# A minibinder against a spider mite NADAR domain

The binder covers a patch of helices and loops on the NADAR domain-containing protein of Tetranychus urticae, a surface where charged side chains lie among aromatic rings and other nonpolar groups. The binder has 65 residues and meets this patch with two helices. All structures here are computed, and every verdict on binding comes from a predicted score for the interface rather than a measurement.

Target sequence: MAGLDISSLFFTEDLLNHLYGELDINTNAPSVQANRGPFAYGCRSPNQITTIVMEGNKHRVLTYNSAQHYYQSERARMMCAPELADKVRRSDQPVTDGWVPDEDYEKHVNEWDRCKVDVAFKANWLKFNQNKDLAYELLLTGNRPMVHEDSYLGGVCWGKSISWPEINRKMLMIIREDLRRRAA

Starting binder: MKQEIINFLQFLIDIVAKLLKIVRDFFEKNKKGMSEDMKDFFSDLIEELFEYRRYLRKLKREAEK

Each trial makes one or more replacements in the incumbent, the best design so far, and is judged against it.

## The target's Trp99 loop and the helix beyond it

Problem: Trial 1 makes L20I in the binder's first helix. How does it rank?

Solution: It ranks about level, so the incumbent stays. Binder Leu20 rests against the target's Trp99, whereas isoleucine, branched nearer the backbone, finds no lasting partner. Binder Arg24 and Ile46 also lose touch with that ring, suggesting that these particular contacts count for little.

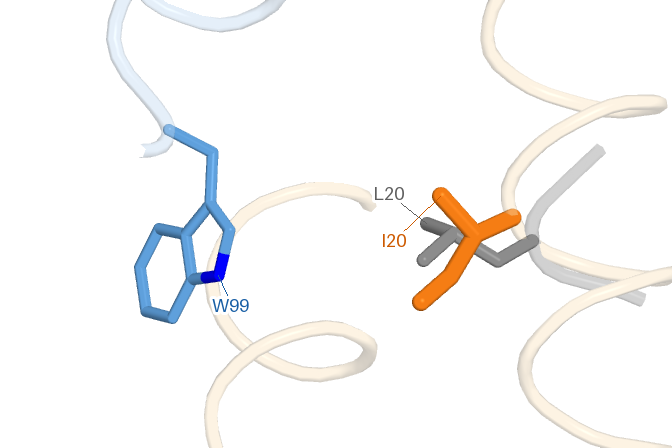
L20I beside the target's Trp99, with the old side chain gray, the new one orange and target residues blue. The close-ups each come from a single predicted structure, whose polar contacts are dashed; a bond that most other predictions lack is treated as absent in the text.

Problem: Trial 2 makes R54Q in the second helix. What is the effect?

Solution: The replacement is expected to help and enters the incumbent. Glutamine keeps the arginine's contact with the target's Tyr105 but gives up its salt bridge to Glu106, which now pairs with binder Arg57. Removing one of several closely spaced arginines may ease repulsion while leaving that acid well partnered.

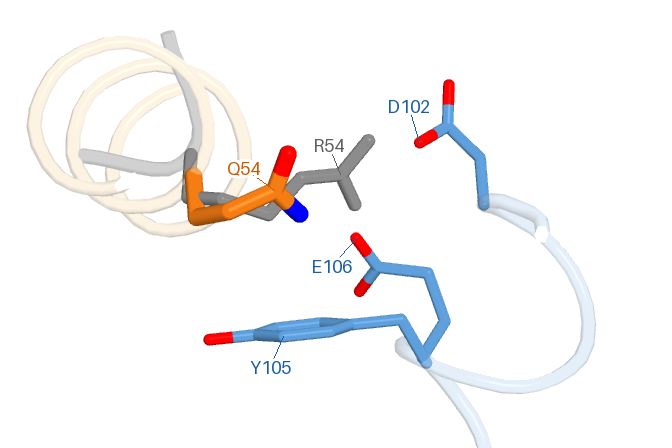
R54Q with the target's Asp102, Tyr105 and Glu106.

## The middle of the interface

Problem: Trial 3 combines E28D, D37G and E47K. How does the variant fare?

Solution: It ranks far worse and is dropped. No reliable pose emerges, leaving only the old contacts as clues. Binder Glu28 hydrogen-bonds to the target's Thr96, Asp37 is peripheral, and Glu47 engages the target's Gln72 and Arg75. Lysine might be repelled by Arg75, and glycine might loosen the helix, but the effects cannot be separated.

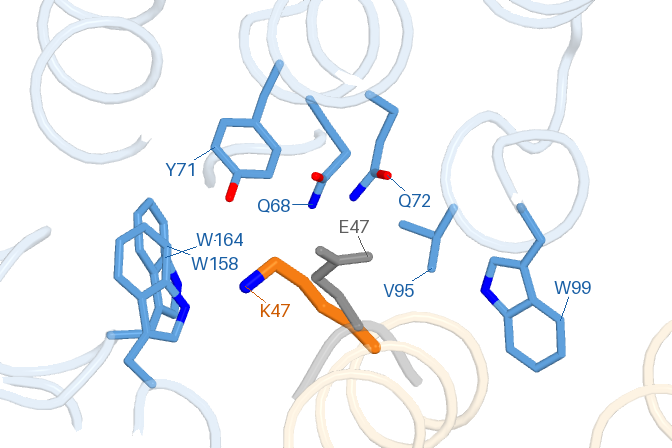
E47K among the target's Gln68, Tyr71, Gln72, Val95 and Trp99.

Problem: Where do S43D, Q54H and Y55F place trial 4?

Solution: The variant is inferior by the score, and the incumbent stands. Binder Asp43 lies against the target's Val95, as serine does. His54 extends beyond the target's Tyr105 to Val109 and hydrogen-bonds to Asp113, while Phe55 turns a glancing contact with the target's Cys157 into a firmer one. These gains do not explain the decline. Possible costs are a charge beside nonpolar Val95 and binder Glu28 approaching the target's similarly charged Asp97.

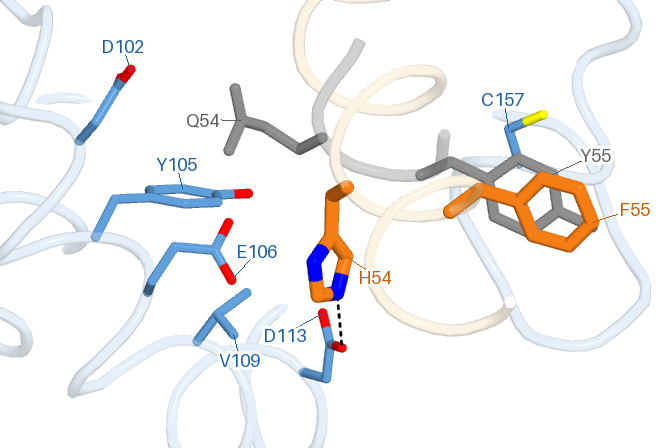
Q54H and Y55F with the target's Tyr105, Val109, Asp113 and Cys157.

Problem: Trial 5 brings together E47K, E48A and F50I. What follows?

Solution: The calculation strongly disfavors the set, which yields no dependable pose and is discarded. Besides reversing the charge facing the target's Arg75, it trims binder Glu48, which lies along the target's Tyr152 and Leu153. It also removes the Phe50 ring from among the target's Arg75, Trp99 and Tyr105. Lys47 is shared with trial 3, making it a suspect without proving the case.

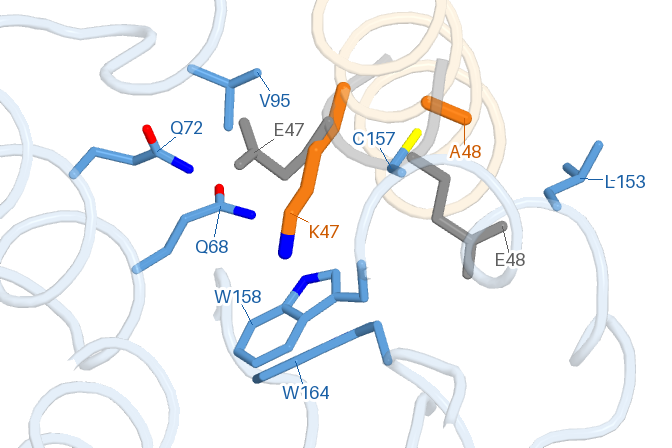
E47K and E48A with the target's Gln68, Gln72, Leu153 and Trp158.

Problem: What do E28T and L45V do in trial 6?

Solution: The score is essentially unchanged, and neither is kept. Shorter Thr28 loses the glutamate's hydrogen bond to the target's Thr96 and only brushes it. Binder position 45 shifts from grazing the target's Tyr152 to grazing Leu153. The lost bond seems dispensable, though a new contact between binder Phe27 and the target's Val95 may compensate.

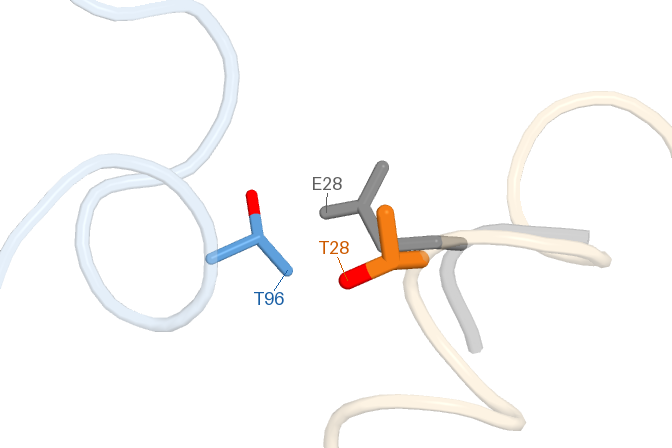
E28T beside the target's Thr96.

Problem: Trial 7 tests E28Q, D44G and E51I. How does it compare?

Solution: It ranks worse and is set aside, with a pose too uncertain to interpret. In the incumbent, binder Glu28 bonds to the target's Thr96, Asp44 touches Tyr152, and Glu51 forms salt bridges with Arg75 and Lys116 while resting on Trp158. Isoleucine cannot pair with those positive charges, a plausible cost, although glycine within the helix could also contribute.

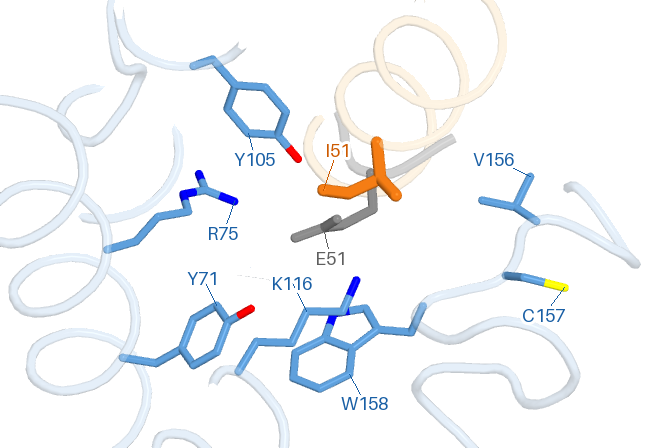
E51I with the target's Arg75, Lys116 and Trp158.

Problem: Trial 8 pairs E47Q with R53Y. Does the ranking move?

Solution: It hardly moves, so the incumbent remains. Binder Gln47 gives up the glutamate's bonds to the target's Gln72 and Arg75, merely skimming Gln68, Tyr71 and Gln72. Tyr53 trades the arginine's salt bridge with the target's Asp102 for a hydrogen bond and close contact. Unless opposing effects cancel, neither binder charge appears essential.

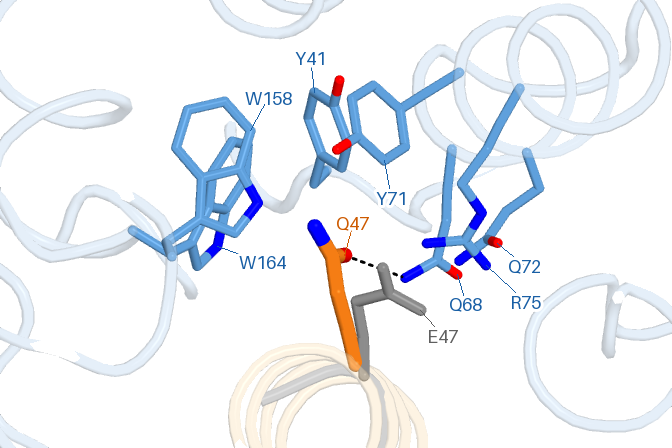
E47Q with the target's Gln68, Tyr71, Gln72 and Arg75.

Problem: What comes of L49F in trial 9?

Solution: The calculation is indifferent, and leucine stays. Binder Leu49 touches the target's Leu153, but the larger ring makes no persistent contact. Binder Glu51 also loses its salt bridge to the target's Lys116, so both interactions look secondary.

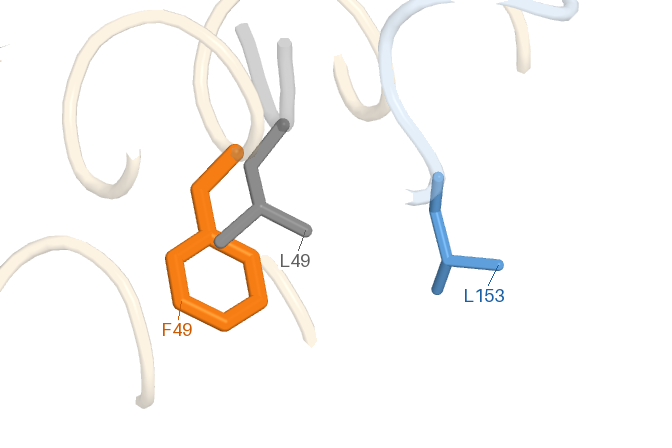
L49F near the target's Leu153.

## The target's flanking loops

Problem: Trial 10 introduces E36R, D40L and E47L. What is the verdict?

Solution: The variant is far superior by the score and becomes the incumbent. Binder position 36 has no regular partner before or after. Where Asp40 touches the target's Ala40, Leu40 nestles against Gly42, Cys43 and Pro94. Leu47 exchanges the glutamate's bonds with the target's Gln72 and Arg75 for contact with Gln68, and binder Ser43 gains a hydrogen bond to the target's Val95 backbone. Leucines are easier to bury than acids, which may explain the gain, but no single replacement can claim it.

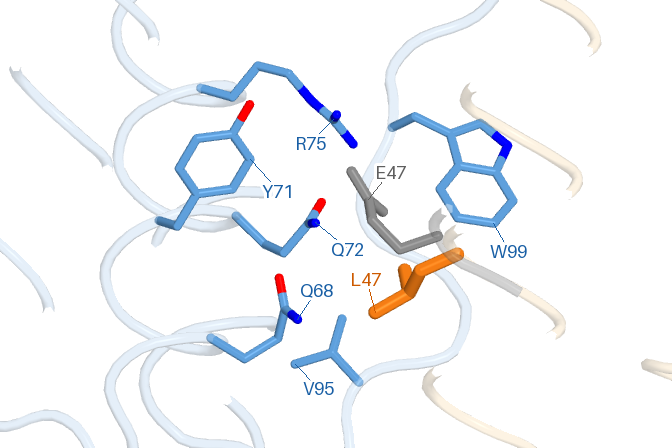
E47L with the target's Gln68, Gln72, Arg75 and Val95.

Problem: How do I22K and E48D perform in trial 11?

Solution: The pair ranks better, and both are carried forward. Neither isoleucine nor lysine at binder position 22 engages the target. Asp48 still touches the target's Leu153 but loses the glutamate's hydrogen bond to that backbone and its contact with Tyr152. Elsewhere, binder Arg24 gains a salt bridge to the target's Asp97, and binder Tyr52 moves from Leu153 to Cys157. The contacts at the replaced positions offer no clear reason for the improvement.

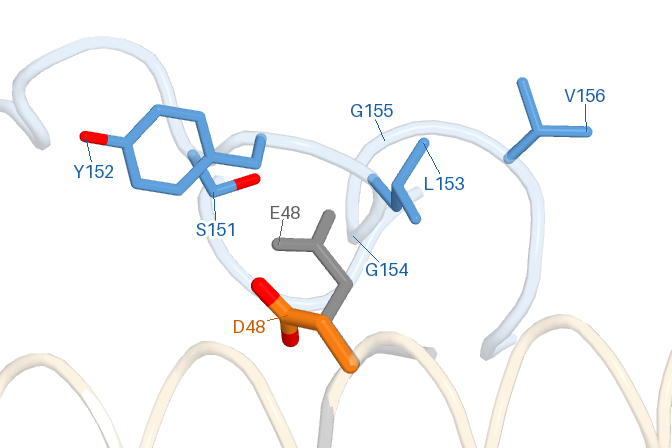
E48D beside the target's loop from Ser151 to Val156.

Problem: Trial 12 applies S43R, E51L and Y55N. Where does it land?

Solution: It ranks far below the incumbent and is rejected, with no trustworthy pose. Binder Ser43 fits against the target's Pro94 and bonds to the Val95 backbone, where arginine may be too bulky. Leu51 cannot keep the glutamate's salt bridge with the target's Arg75, and Asn55 lacks the ring that rests on Cys157. Any of these could be responsible.

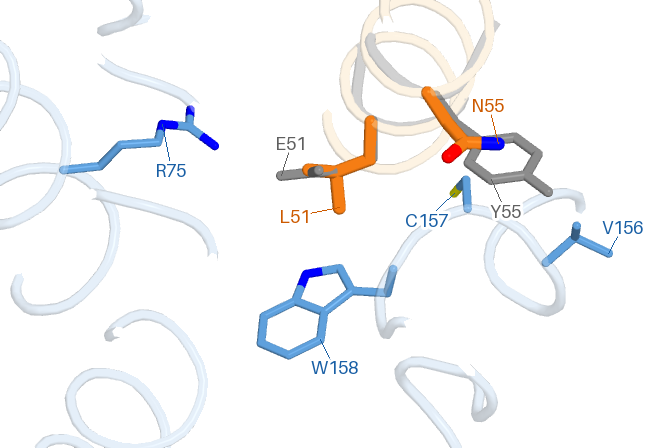
Y55N and E51L, laid onto the earlier design's pose, with the target's Arg75, Val156, Cys157 and Trp158.

## Along the binder's helices

Problem: Trial 13 makes R61Q, near the end of the second helix. What is its effect?

Solution: It is expected to hurt greatly, so arginine stays. Binder Arg61 forms a salt bridge with the target's Glu106, while glutamine holds no steady contact. The pose shifts, and binder Arg24 and Lys39 lose their bonds to the target's Asp97 and Gln93. Since this replacement is made alone, it points to Arg61 as an anchor for the whole arrangement.

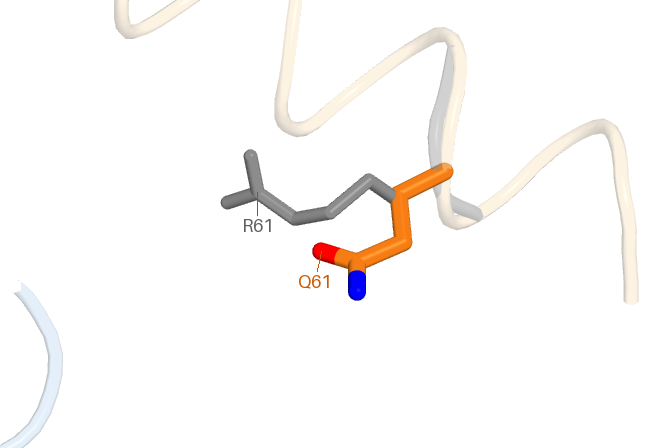
R61Q, with the old binder laid onto the new pose and no target residue near enough to draw.

Problem: Trial 14 combines L40F, F50N and Y55R. How is it judged?

Solution: The calculation disfavors it, leaving the incumbent in place. Binder Phe40 keeps the target's Gly42 and Cys43 but swaps Pro94 for Ala40. Asn50 retains only Trp99 from the phenylalanine's pocket, losing the target's Arg75 and Tyr105. Arg55 gains bonds to the target's Tyr105, Asp113 and Cys157 backbone, yet approaches positively charged Lys116. Lost packing and charge repulsion may outweigh the new bonds.

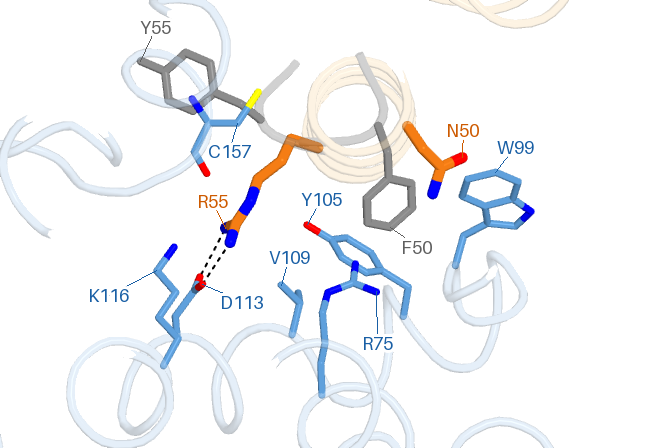
Y55R and F50N with the target's Arg75, Trp99, Tyr105, Asp113, Lys116 and Cys157.

Problem: What happens with L40S, F41V and L47H in trial 15?

Solution: The variant is far inferior by the score and is not kept. Binder Ser40 leaves the leucine's seat on the target's Gly42, Cys43 and Pro94, only grazing Asn35 and Ala40. His47 meets the target's Tyr71 and Trp164 instead of Gln68 and Val95. Binder position 41 has no lasting target contact either way. The result fits a role for the leucines from trial 10, although Val41 could disturb the binder's own fold.

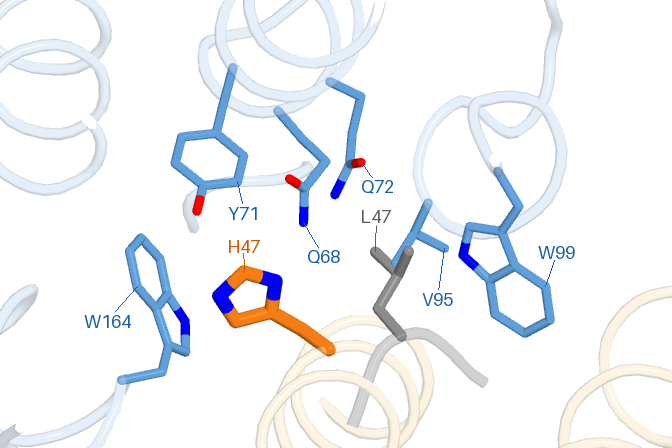
L47H with the target's Gln68, Tyr71, Val95 and Trp164.

Problem: Trial 16 tests F41Y with E51M. How does it rank?

Solution: It ranks worse, and the incumbent holds. Binder Tyr41 uses its added hydroxyl to bond with the target's Arg36. Met51, however, loses the glutamate's salt bridge to the target's Arg75 and its contact with Trp158, and binder Phe50 also parts from Arg75. Together with trials 7 and 12, this suggests that a nonpolar side chain suits position 51 poorly.

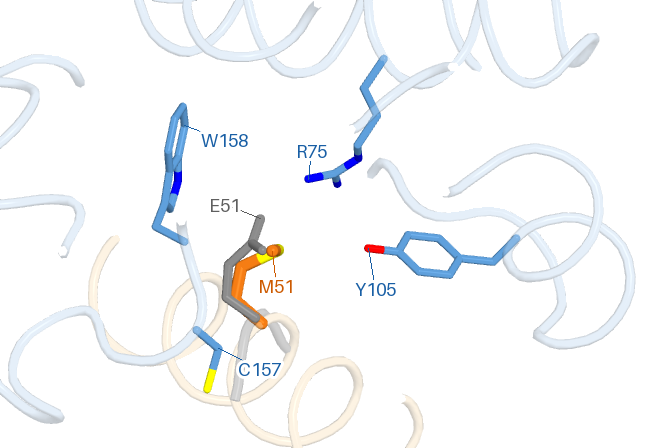
E51M with the target's Arg75, Tyr105, Cys157 and Trp158.

Problem: Trial 17 makes F27S, F41Y and Y52L. What is the result?

Solution: The set is heavily disfavored and is dropped. Binder Ser27 loses the phenylalanine's contact with the target's Thr96, and Leu52 loses the tyrosine's contact with Cys157. Tyr41 newly touches the target's Arg36. The missing rings are plausible causes, though Tyr41, shared with trial 16, cannot be cleared.

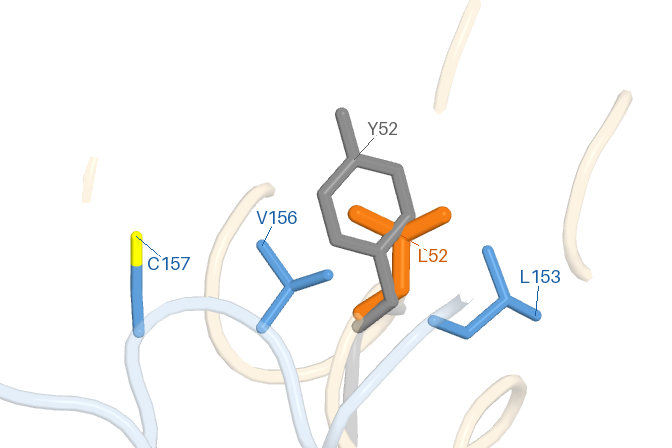
Y52L with the target's Leu153, Val156 and Cys157.

Problem: What does R24K do in trial 18?

Solution: The ranking is much the same, and arginine is retained. Binder Lys24 still lies against the target's Trp99 but lacks the arginine's salt bridge to Asp97 and hydrogen bond to the Thr96 backbone. Those bonds apparently add little, which makes the salt bridge a doubtful explanation for trial 11.

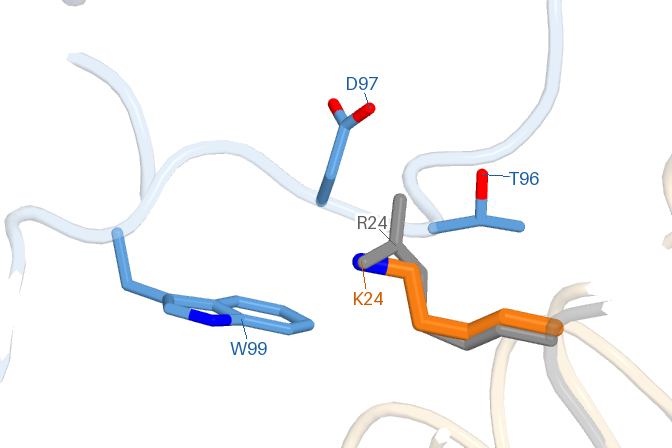
R24K with the target's Thr96, Asp97 and Trp99.

## The assembled interface

The best design is the incumbent from trial 11, carrying I22K, E36R, D40L, E47L, E48D and R54Q. It ranks far better than the start, and its interface is predicted with confidence.

Final binder: MKQEIINFLQFLIDIVAKLLKKVRDFFEKNKKGMSRDMKLFFSDLILDLFEYRQYLRKLKREAEK

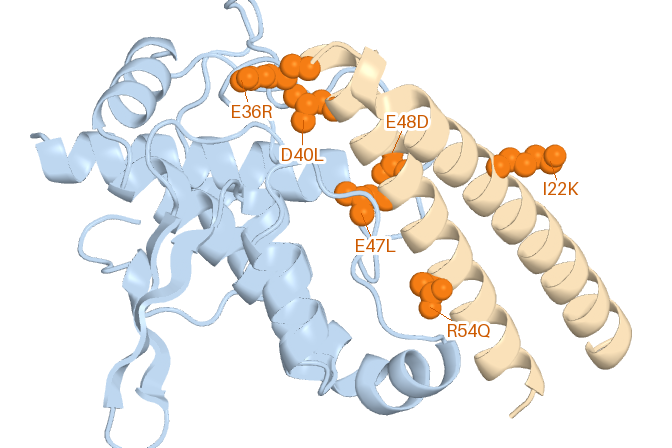
The final complex, with the target pale blue, the binder pale orange and side chains that differ from the start as orange spheres.

## What this target wants

The predictions favor a second helix that combines nonpolar packing with well-placed charges. The clearest evidence supports binder Arg61 opposite the target's Glu106, and glutamine over arginine at binder position 54, beside Tyr105. Binder Arg53 and Arg57 supply further partners for the target's Asp102 and Glu106.

Evidence from combined replacements is less certain. It favors binder Leu40 against the target's Gly42, Cys43 and Pro94, a small Ser43 at the Val95 backbone, Leu47 by Gln68 and Val95, and acidic Glu51 facing Arg75. It also supports aromatic rings: binder Phe50 among the target's Arg75, Trp99 and Tyr105, Phe27 on Thr96, and Tyr52 and Tyr55 on Cys157. Binder positions 20, 24, 28, 45 and 49 tolerate at least modest changes.

The predictions argue against swapping binder Arg61 for neutral glutamine and, more tentatively, against lysine or histidine at 47, a charge at 43, nonpolar residues at 51, and trading the interface rings for smaller side chains.